How does a helical binder hold a surface that mixes alanines, which offer little to grip, with large greasy side chains and flexible, positively charged ones? That is the problem posed by this DM2 domain-containing protein from Marchantiales. All structures and outcomes here come from calculation, and none has been measured.

Target: MVLPAVKAAAAAAAKAAKKAAPKVPKAPGAVGSHGLTKAFTVSPALKKFVGTAEISRTETMKKLWAYIKDKNLQDPMAKREIVCDETLKQLFPEKERINFLEIPRLLSAHFPKKGQS

The starting binder has two helices and 92 residues: SEKKEKKKILAEIKKELNKAKTDAREEAMLYKMAILDNEEKIKATAGNKKKAKKRKKYIKNLKKSKKKFRKYMRLLREVEKLMRINKALAAQ

A model of the two together, with the target as the first chain:
């Protein structure tokens, strides 16, 4: 029989994982699921990075995060910080380091606004 | 042995927590994008009486997005805490 502390840790981990699991809204969401999941024509720099001329903000974020993990760009001492490599500097000029919370704002520059193509 | 089983269980918990951390971080970023999007729409519709209904919806969506963002940031912190506990248990 495992220690009570290990059993408690397993239960807490399972609960946290269930809460964190991605959810897709079944009805149009108030959080802009249509605008965030809709594909747009993106900047040339982003097109080069993702490999397609049209992509959504949410899919771009997923591809970007996968790249960050694959290249081990997270600072091991400050895991919310990302150390930009040359590829990321092409997307985020003059950024040596970014906080993951800056990514939505920084990506917004690569997507059209009203009146952009 | 019981010690070997404990180590195996803690390793599986670590894997699960790493996945939960990634998921919570992605959800937080999603709702941060929604916050910024709605803030821009609210700003763009300021003083436009013809768009008052849409502006009201953007304000409502902003409030919802902020609540969700805070939820996932709290969850991210909780997962990080659980990872520290798991590491401590594995070291015993």
């Amino acid at each position: 029989m495992v220690l009570p502390a290990v059993k408690a840790a397993a239960a807490a981990a399972a609960k946290a994982a269930k809460k964190a699991a991605p959810k897709v809204p079944k009805a149009p969401g108030a959080v802009g699921s249509h605008g965030l999941t809709k594909a747009f024509t993106v900047s040339p720099a982003l097109k080069k990075f993702v490999g397609t001329a049209e992509i959504s903000r949410t899919e771009t974020m997923k591809k970007l995060w996968a790249y960050i993990k694959d290249k081990n760009l997270q600072d091991p001492m400050a895991k919310r910080e990302i150390v930009c490599d040359e590829t990321l500097k092409q997307l985020f000029p003059e950024k040596e380091r970014i906080n993951f919370l800056e990514i939505p704002r920084l990506l917004s520059a690569h997507f059209p606004k009203k009146g952009q193509s | 042995s019981e010690k070997k089983e404990k180590k195996k269980i803690l390793a599986e918990i670590k894997k699960e927590l790493n996945k939960a951390k990634t998921d919570a971080r992605e959800e937080a970023m999603l709702y941060k994008m929604a916050i910024l999007d709605n803030e821009e729409k609210i700003k763009a519709t300021a003083g436009n009486k013809k768009k008052a209904k849409k502006r009201k919806k953007y304000i409502k969506n902003l409030k919802k997005s902020k609540k969700k963002f805070r939820k996932y940031m709290r969850l991210l912190r909780e997962v990080e805490k659980l990872m520290r506990i798991n590491k401590a248990l594995a070291a015993q």

Each mutant is built on and compared with the reference, the best design so far.

## Binder position 22

What does removing a methyl group with Thr22→Ser do? Predicted affinity increases, and this mutant becomes the reference. Threonine only grazes target Lys69, whereas serine hydrogen-bonds to target Trp65, perhaps because its hydroxyl turns more freely. Binder Arg25 also gains hydrogen bonds to target Gln74 and the Lys79 backbone.

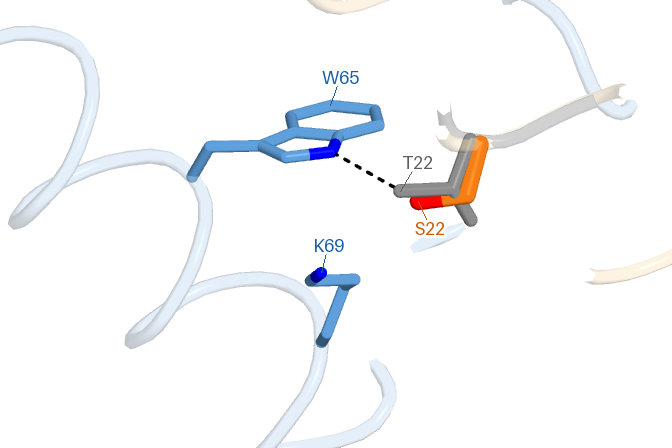
Thr22→Ser beside target Trp65 and Lys69, with the old side chain gray, the new one orange and target residues blue. These views use one predicted model apiece and draw its polar contacts as dashes; only those that persist from model to model count as bonds in the text.

## Positions 80, 82 and 89

How does the second helix take Glu80→Lys, Leu82→Gln and Leu89→Ile together? Predicted affinity decreases sharply, and no reliable pose emerges. In the reference, Glu80 forms a salt bridge with target Arg80, while the leucines rest on target Ala12 and Ala5. Charge reversal is a plausible cause, but the mutations are not separated.

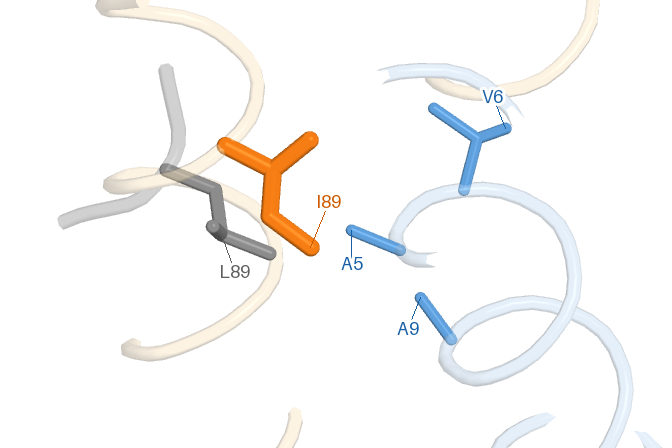
Leu89→Ile near target Ala5, Val6 and Ala9.

## Position 44

Does a large ring, Ala44→Tyr, matter? It is predicted to be neutral. Alanine skims target Lys114 and Gly115, and tyrosine merely skims Lys114.

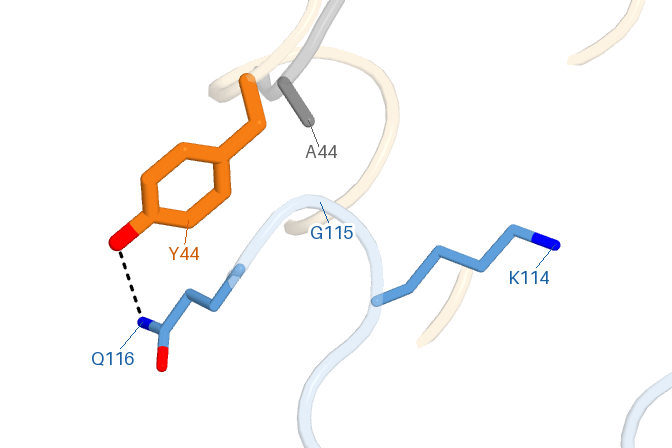
Ala44→Tyr near target Lys114, Gly115 and Gln116.

## Position 30

What about added bulk through Leu30→Trp? The calculation disfavors it. Leucine nestles against target Thr58 and Met61, but tryptophan lies on target Lys26 instead, suggesting that the ring does not fit. The Ser22 hydrogen bond disappears too, as does binder Met29's contact with target Ile103.

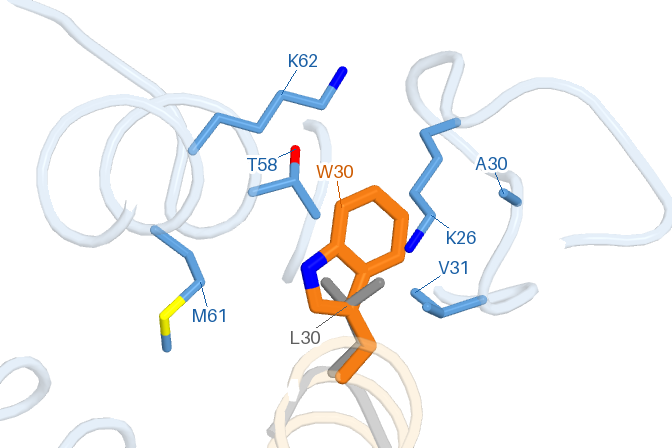
Leu30→Trp with target Lys26, Thr58 and Met61.

## Position 25

Are two positive side chains interchangeable in Arg25→Lys? This mutant is expected to be a much stronger binder and becomes the reference. Both residues lie against target Trp65 and Phe100 and hydrogen-bond to Gln74 and the Lys79 backbone, so their contacts do not explain the gain. The slimmer lysine may seat better, and binder Leu30 and Leu76 now reach target Val31 and Arg80, respectively.

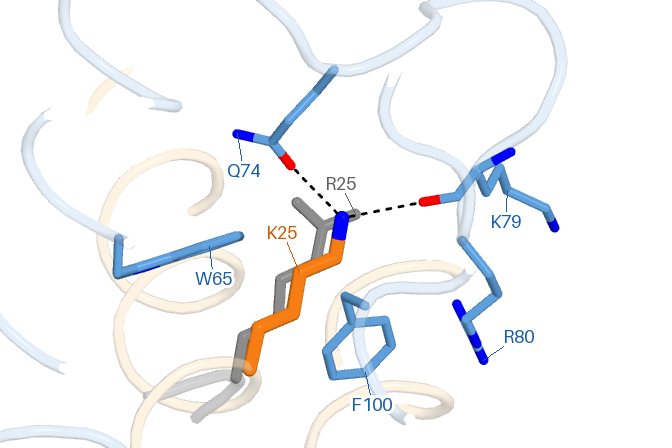
Arg25→Lys among target Trp65, Gln74, Lys79 and Phe100.

## Position 27

What follows from removing a charge with Glu27→Gln? Predicted affinity barely moves. Both side chains only brush the target around Ala20, so the charge probably has little to do.

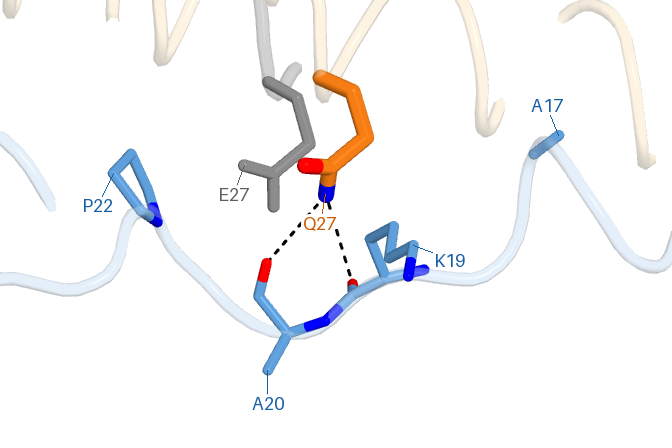
Glu27→Gln near target Ala17, Ala20 and Pro22.

## Positions 9, 25 and 83

How do Ile9→Leu, Lys25→Met and Met83→Phe fare together? The calculation favors them, and all three are carried forward. Methionine gives up lysine's hydrogen bonds but stays on target Trp65 and Phe100, whose rings suit a flexible, nonpolar chain. Leu9 keeps target Val6 and loses Val2, while position 83 has no lasting contact either way. No single mutation can take the credit.

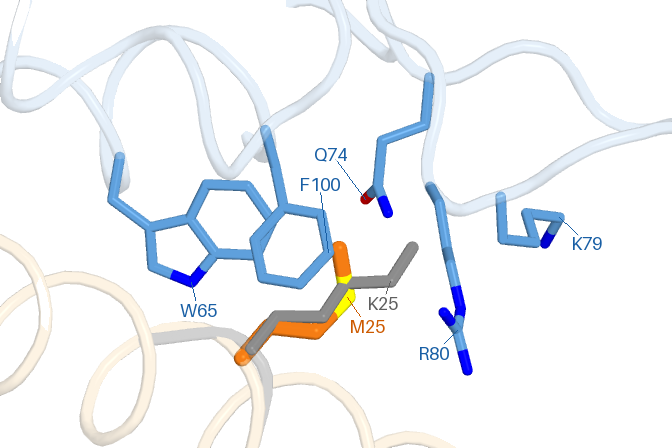
Lys25→Met among target Trp65, Gln74, Lys79 and Phe100.

## Position 28

What does the larger side chain of Ala28→Val bring? The predicted effect is neutral, so the reference stays. Valine presses on target Phe100, which alanine hardly reaches, but the pose shifts and the first helix trades contacts with target Val6 and Ala9 for others nearby.

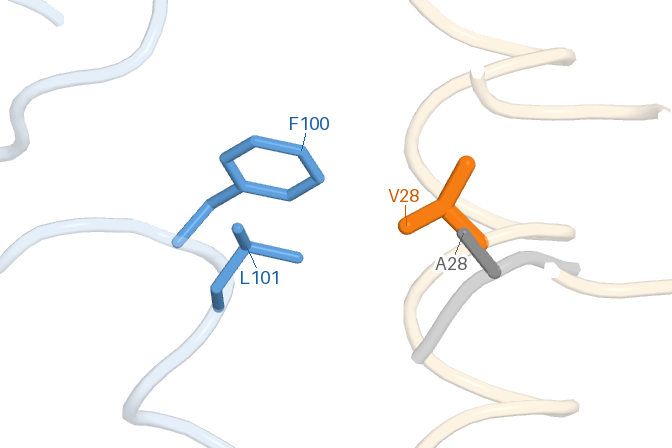
Ala28→Val beside target Phe100 and Leu101.

## Position 16

How does Glu16→Leu suit the target's alanines? Predicted affinity holds steady. Leucine adds target Ala13 to the existing Ala14 contact, but such small side chains may offer little surface to bury.

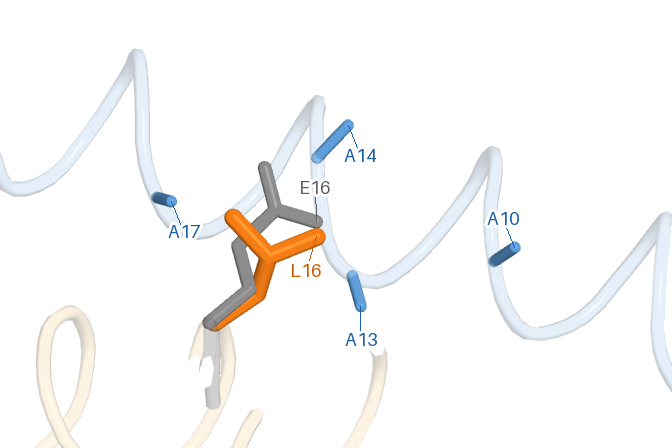
Glu16→Leu facing target Ala13 and Ala14.

## Positions 13, 25 and 32

What happens with Ile13→Val, Met25→Gln and Lys32→Tyr? The mutant is expected to be a weaker binder. Glutamine stays on target Trp65 and Phe100 and restores the hydrogen bonds to Gln74 and the Lys79 backbone. Val13 retains target Ala9 and Ala10, and Tyr32 retains Pro104. Shedding water from a polar amide could be costly, but the contacts identify no culprit.

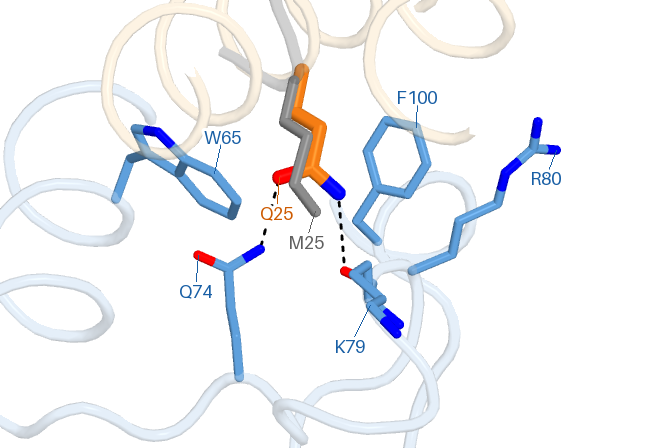
Met25→Gln among target Trp65, Gln74, Lys79 and Phe100.

## Position 2

Does the binder's tip respond to Glu2→Leu? The calculation shows no preference. Glutamate's contact with target Met1 is lost, and leucine finds no steady partner. The pose shifts, moving binder Leu9 and Leu10 from target Val6 toward Leu3.

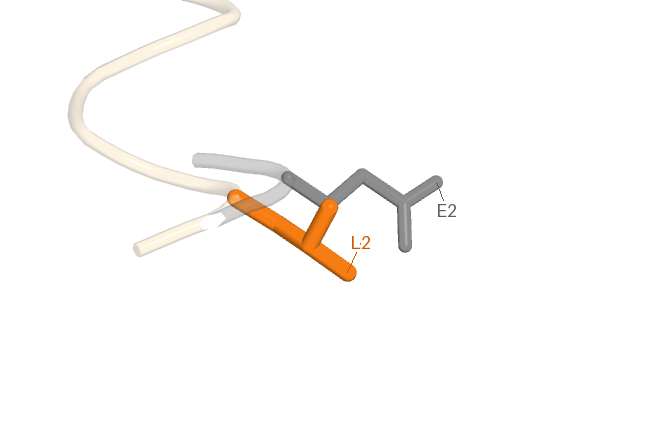
Glu2→Leu, with the old binder laid onto the new pose and no target residue close enough to draw.

## Position 89

What does introducing a charge with Leu89→Glu do? It is predicted to be neutral. Leucine covers target Ala5 and Val6, while glutamate meets Leu3 instead, so this end of the helix seems tolerant.

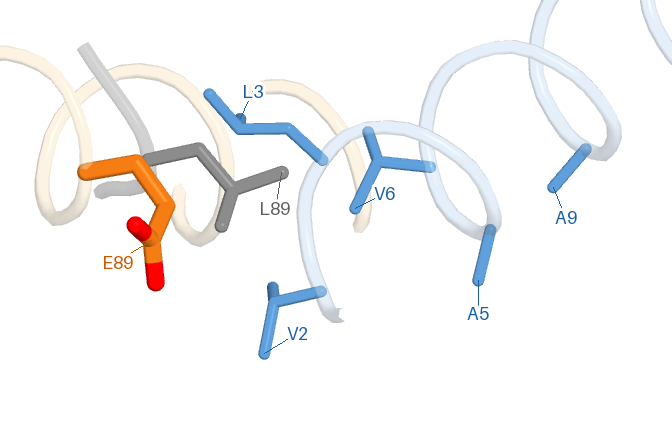
Leu89→Glu near target Leu3, Ala5 and Val6.

## Position 25 again

Does side-chain shape matter in Met25→Ile? Predicted affinity decreases. Both nonpolar residues contact target Trp65 and Phe100, so the partners alone do not explain it. Isoleucine branches next to the backbone and may follow the rings less closely than methionine can.

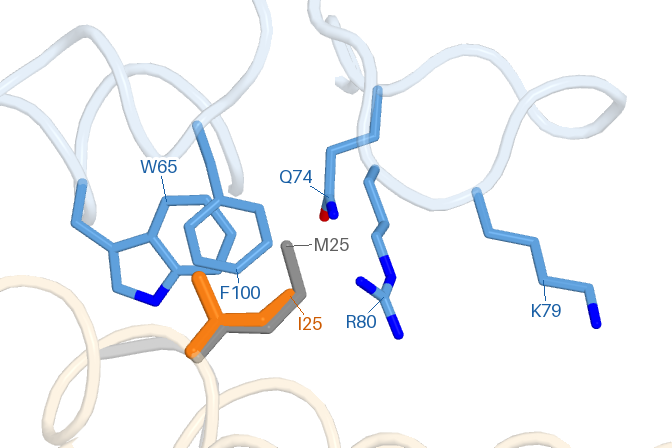
Met25→Ile beside target Trp65 and Phe100.

## Positions 16, 33 and 41

What comes of Glu16→Ile, Met33→Gln and Lys41→Gln? Together they leave predicted affinity about the same. Gln33 loses methionine's contacts with target Leu36 and Thr58 but keeps Arg57, Met61 and Pro104, and a new hydrogen bond to the Arg57 backbone may compensate. Ile16 moves from target Ala14 to Ala13, and Gln41 only grazes the target.

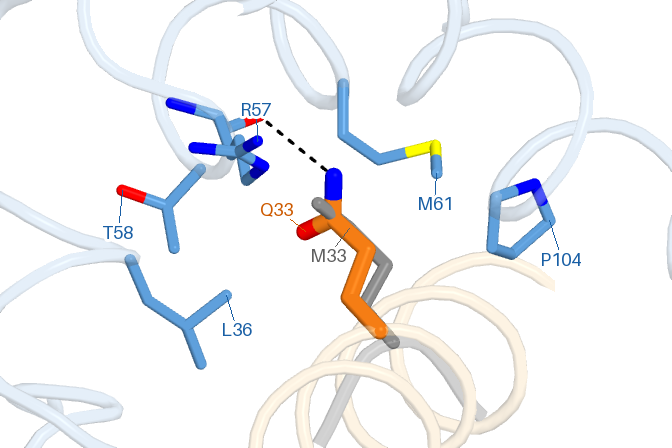
Met33→Gln among target Leu36, Arg57, Thr58, Met61 and Pro104.

## Position 75

What does moving a branch with Leu75→Ile change? The calculation neither favors nor disfavors it. Isoleucine keeps target Ala16 and exchanges Lys19 and Ala20 for Ala17 as the pose shifts. This alanine-rich stretch apparently accepts either shape.

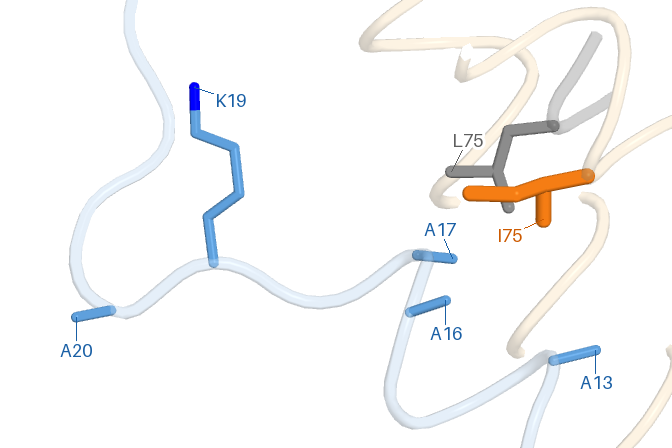
Leu75→Ile along target Ala16, Ala17, Lys19 and Ala20.

## Positions 21, 61 and 72

How does the target receive Lys21→Leu, Asn61→Arg and Tyr72→Phe? The set is predicted to be neutral. Leu21 leans on target Lys79 as lysine does, and binder Asn18 gains a hydrogen bond to that residue. Positions 61 and 72 remain at the fringe, near target Gly32 and Lys19, respectively.

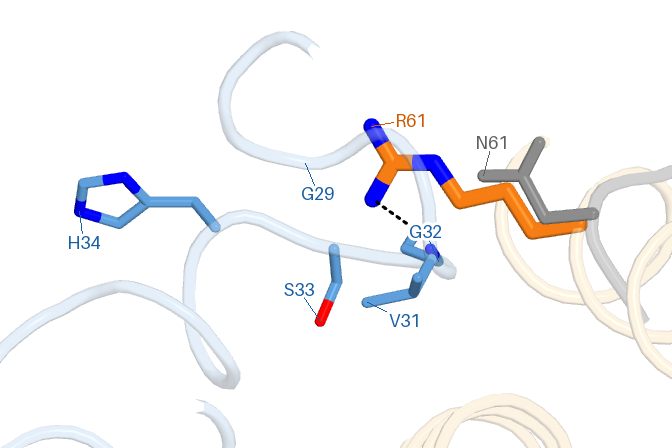
Asn61→Arg near target Gly32 and Ser33.

## Position 44 again

What if Ala44→Gly removes the side chain? Predicted affinity is essentially unchanged. Glycine generally loosens helices, but neither residue has a steady target contact here.

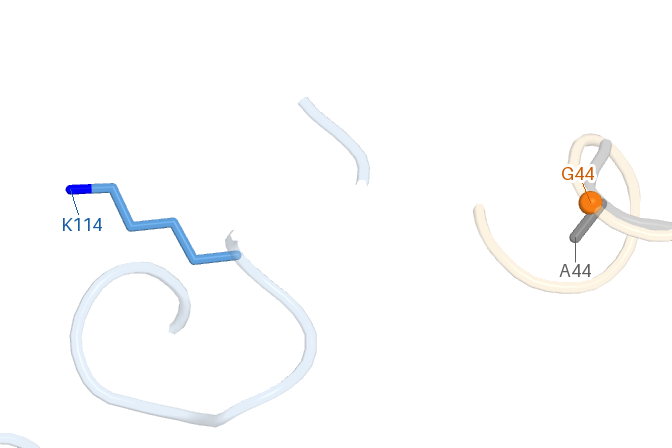
Ala44→Gly near target Lys114.

## Position 38

Does an added negative charge, Asn38→Asp, register? The mutant is expected to bind about as well as the reference. Asparagine brushes target Gly32, and aspartate has no lasting partner. The first helix again shifts toward target Leu3, which suggests that this end has alternative placements.

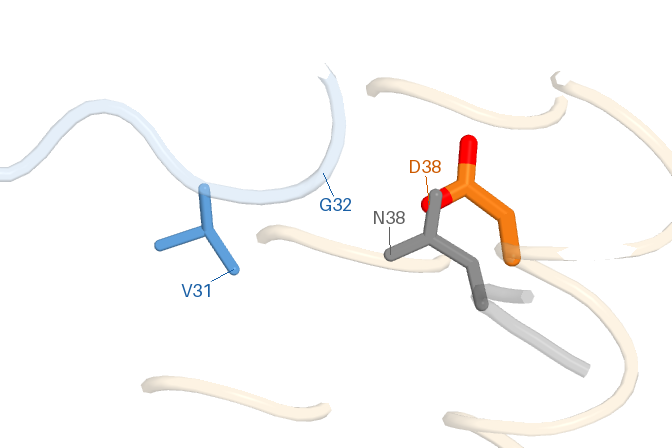
Asn38→Asp near target Val31 and Gly32.

## What the target asks for

The best design carries Ile9→Leu, Thr22→Ser, Arg25→Met and Met83→Phe. Its interface is confidently modelled, and it is expected to be a much stronger binder than the start.

Its sequence: SEKKEKKKLLAEIKKELNKAKSDAMEEAMLYKMAILDNEEKIKATAGNKKKAKKRKKYIKNLKKSKKKFRKYMRLLREVEKLFRINKALAAQ

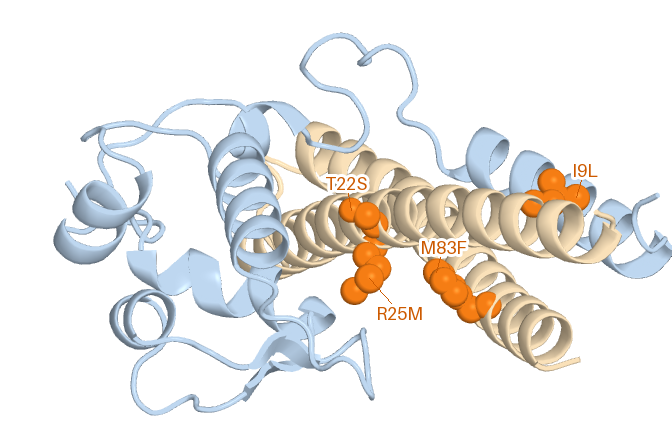
The final complex, with the target pale blue, the binder pale orange and side chains that differ from the start as orange spheres.

The predictions favor a close fit around target Trp65, Phe100 and Met61. That means a small hydrogen-bonding serine at binder position 22, a slender, flexible chain at 25 (methionine in the best design, with lysine preferred to arginine), and leucine at 30. Binder Met29, Phe69, Met73 and Leu76 complete the hydrophobic patch, although their importance is untested. Position 33 contacts target Met61 and Pro104 and appears to accept methionine or glutamine.

The calculations argue against isoleucine at 25 and tryptophan at 30. They also suggest keeping Glu80 opposite target Arg80, though that evidence comes from a combined mutant. Extra hydrophobic contact along the target's alanine-rich helix and changes at the interface's edge bring no clear predicted gain on their own.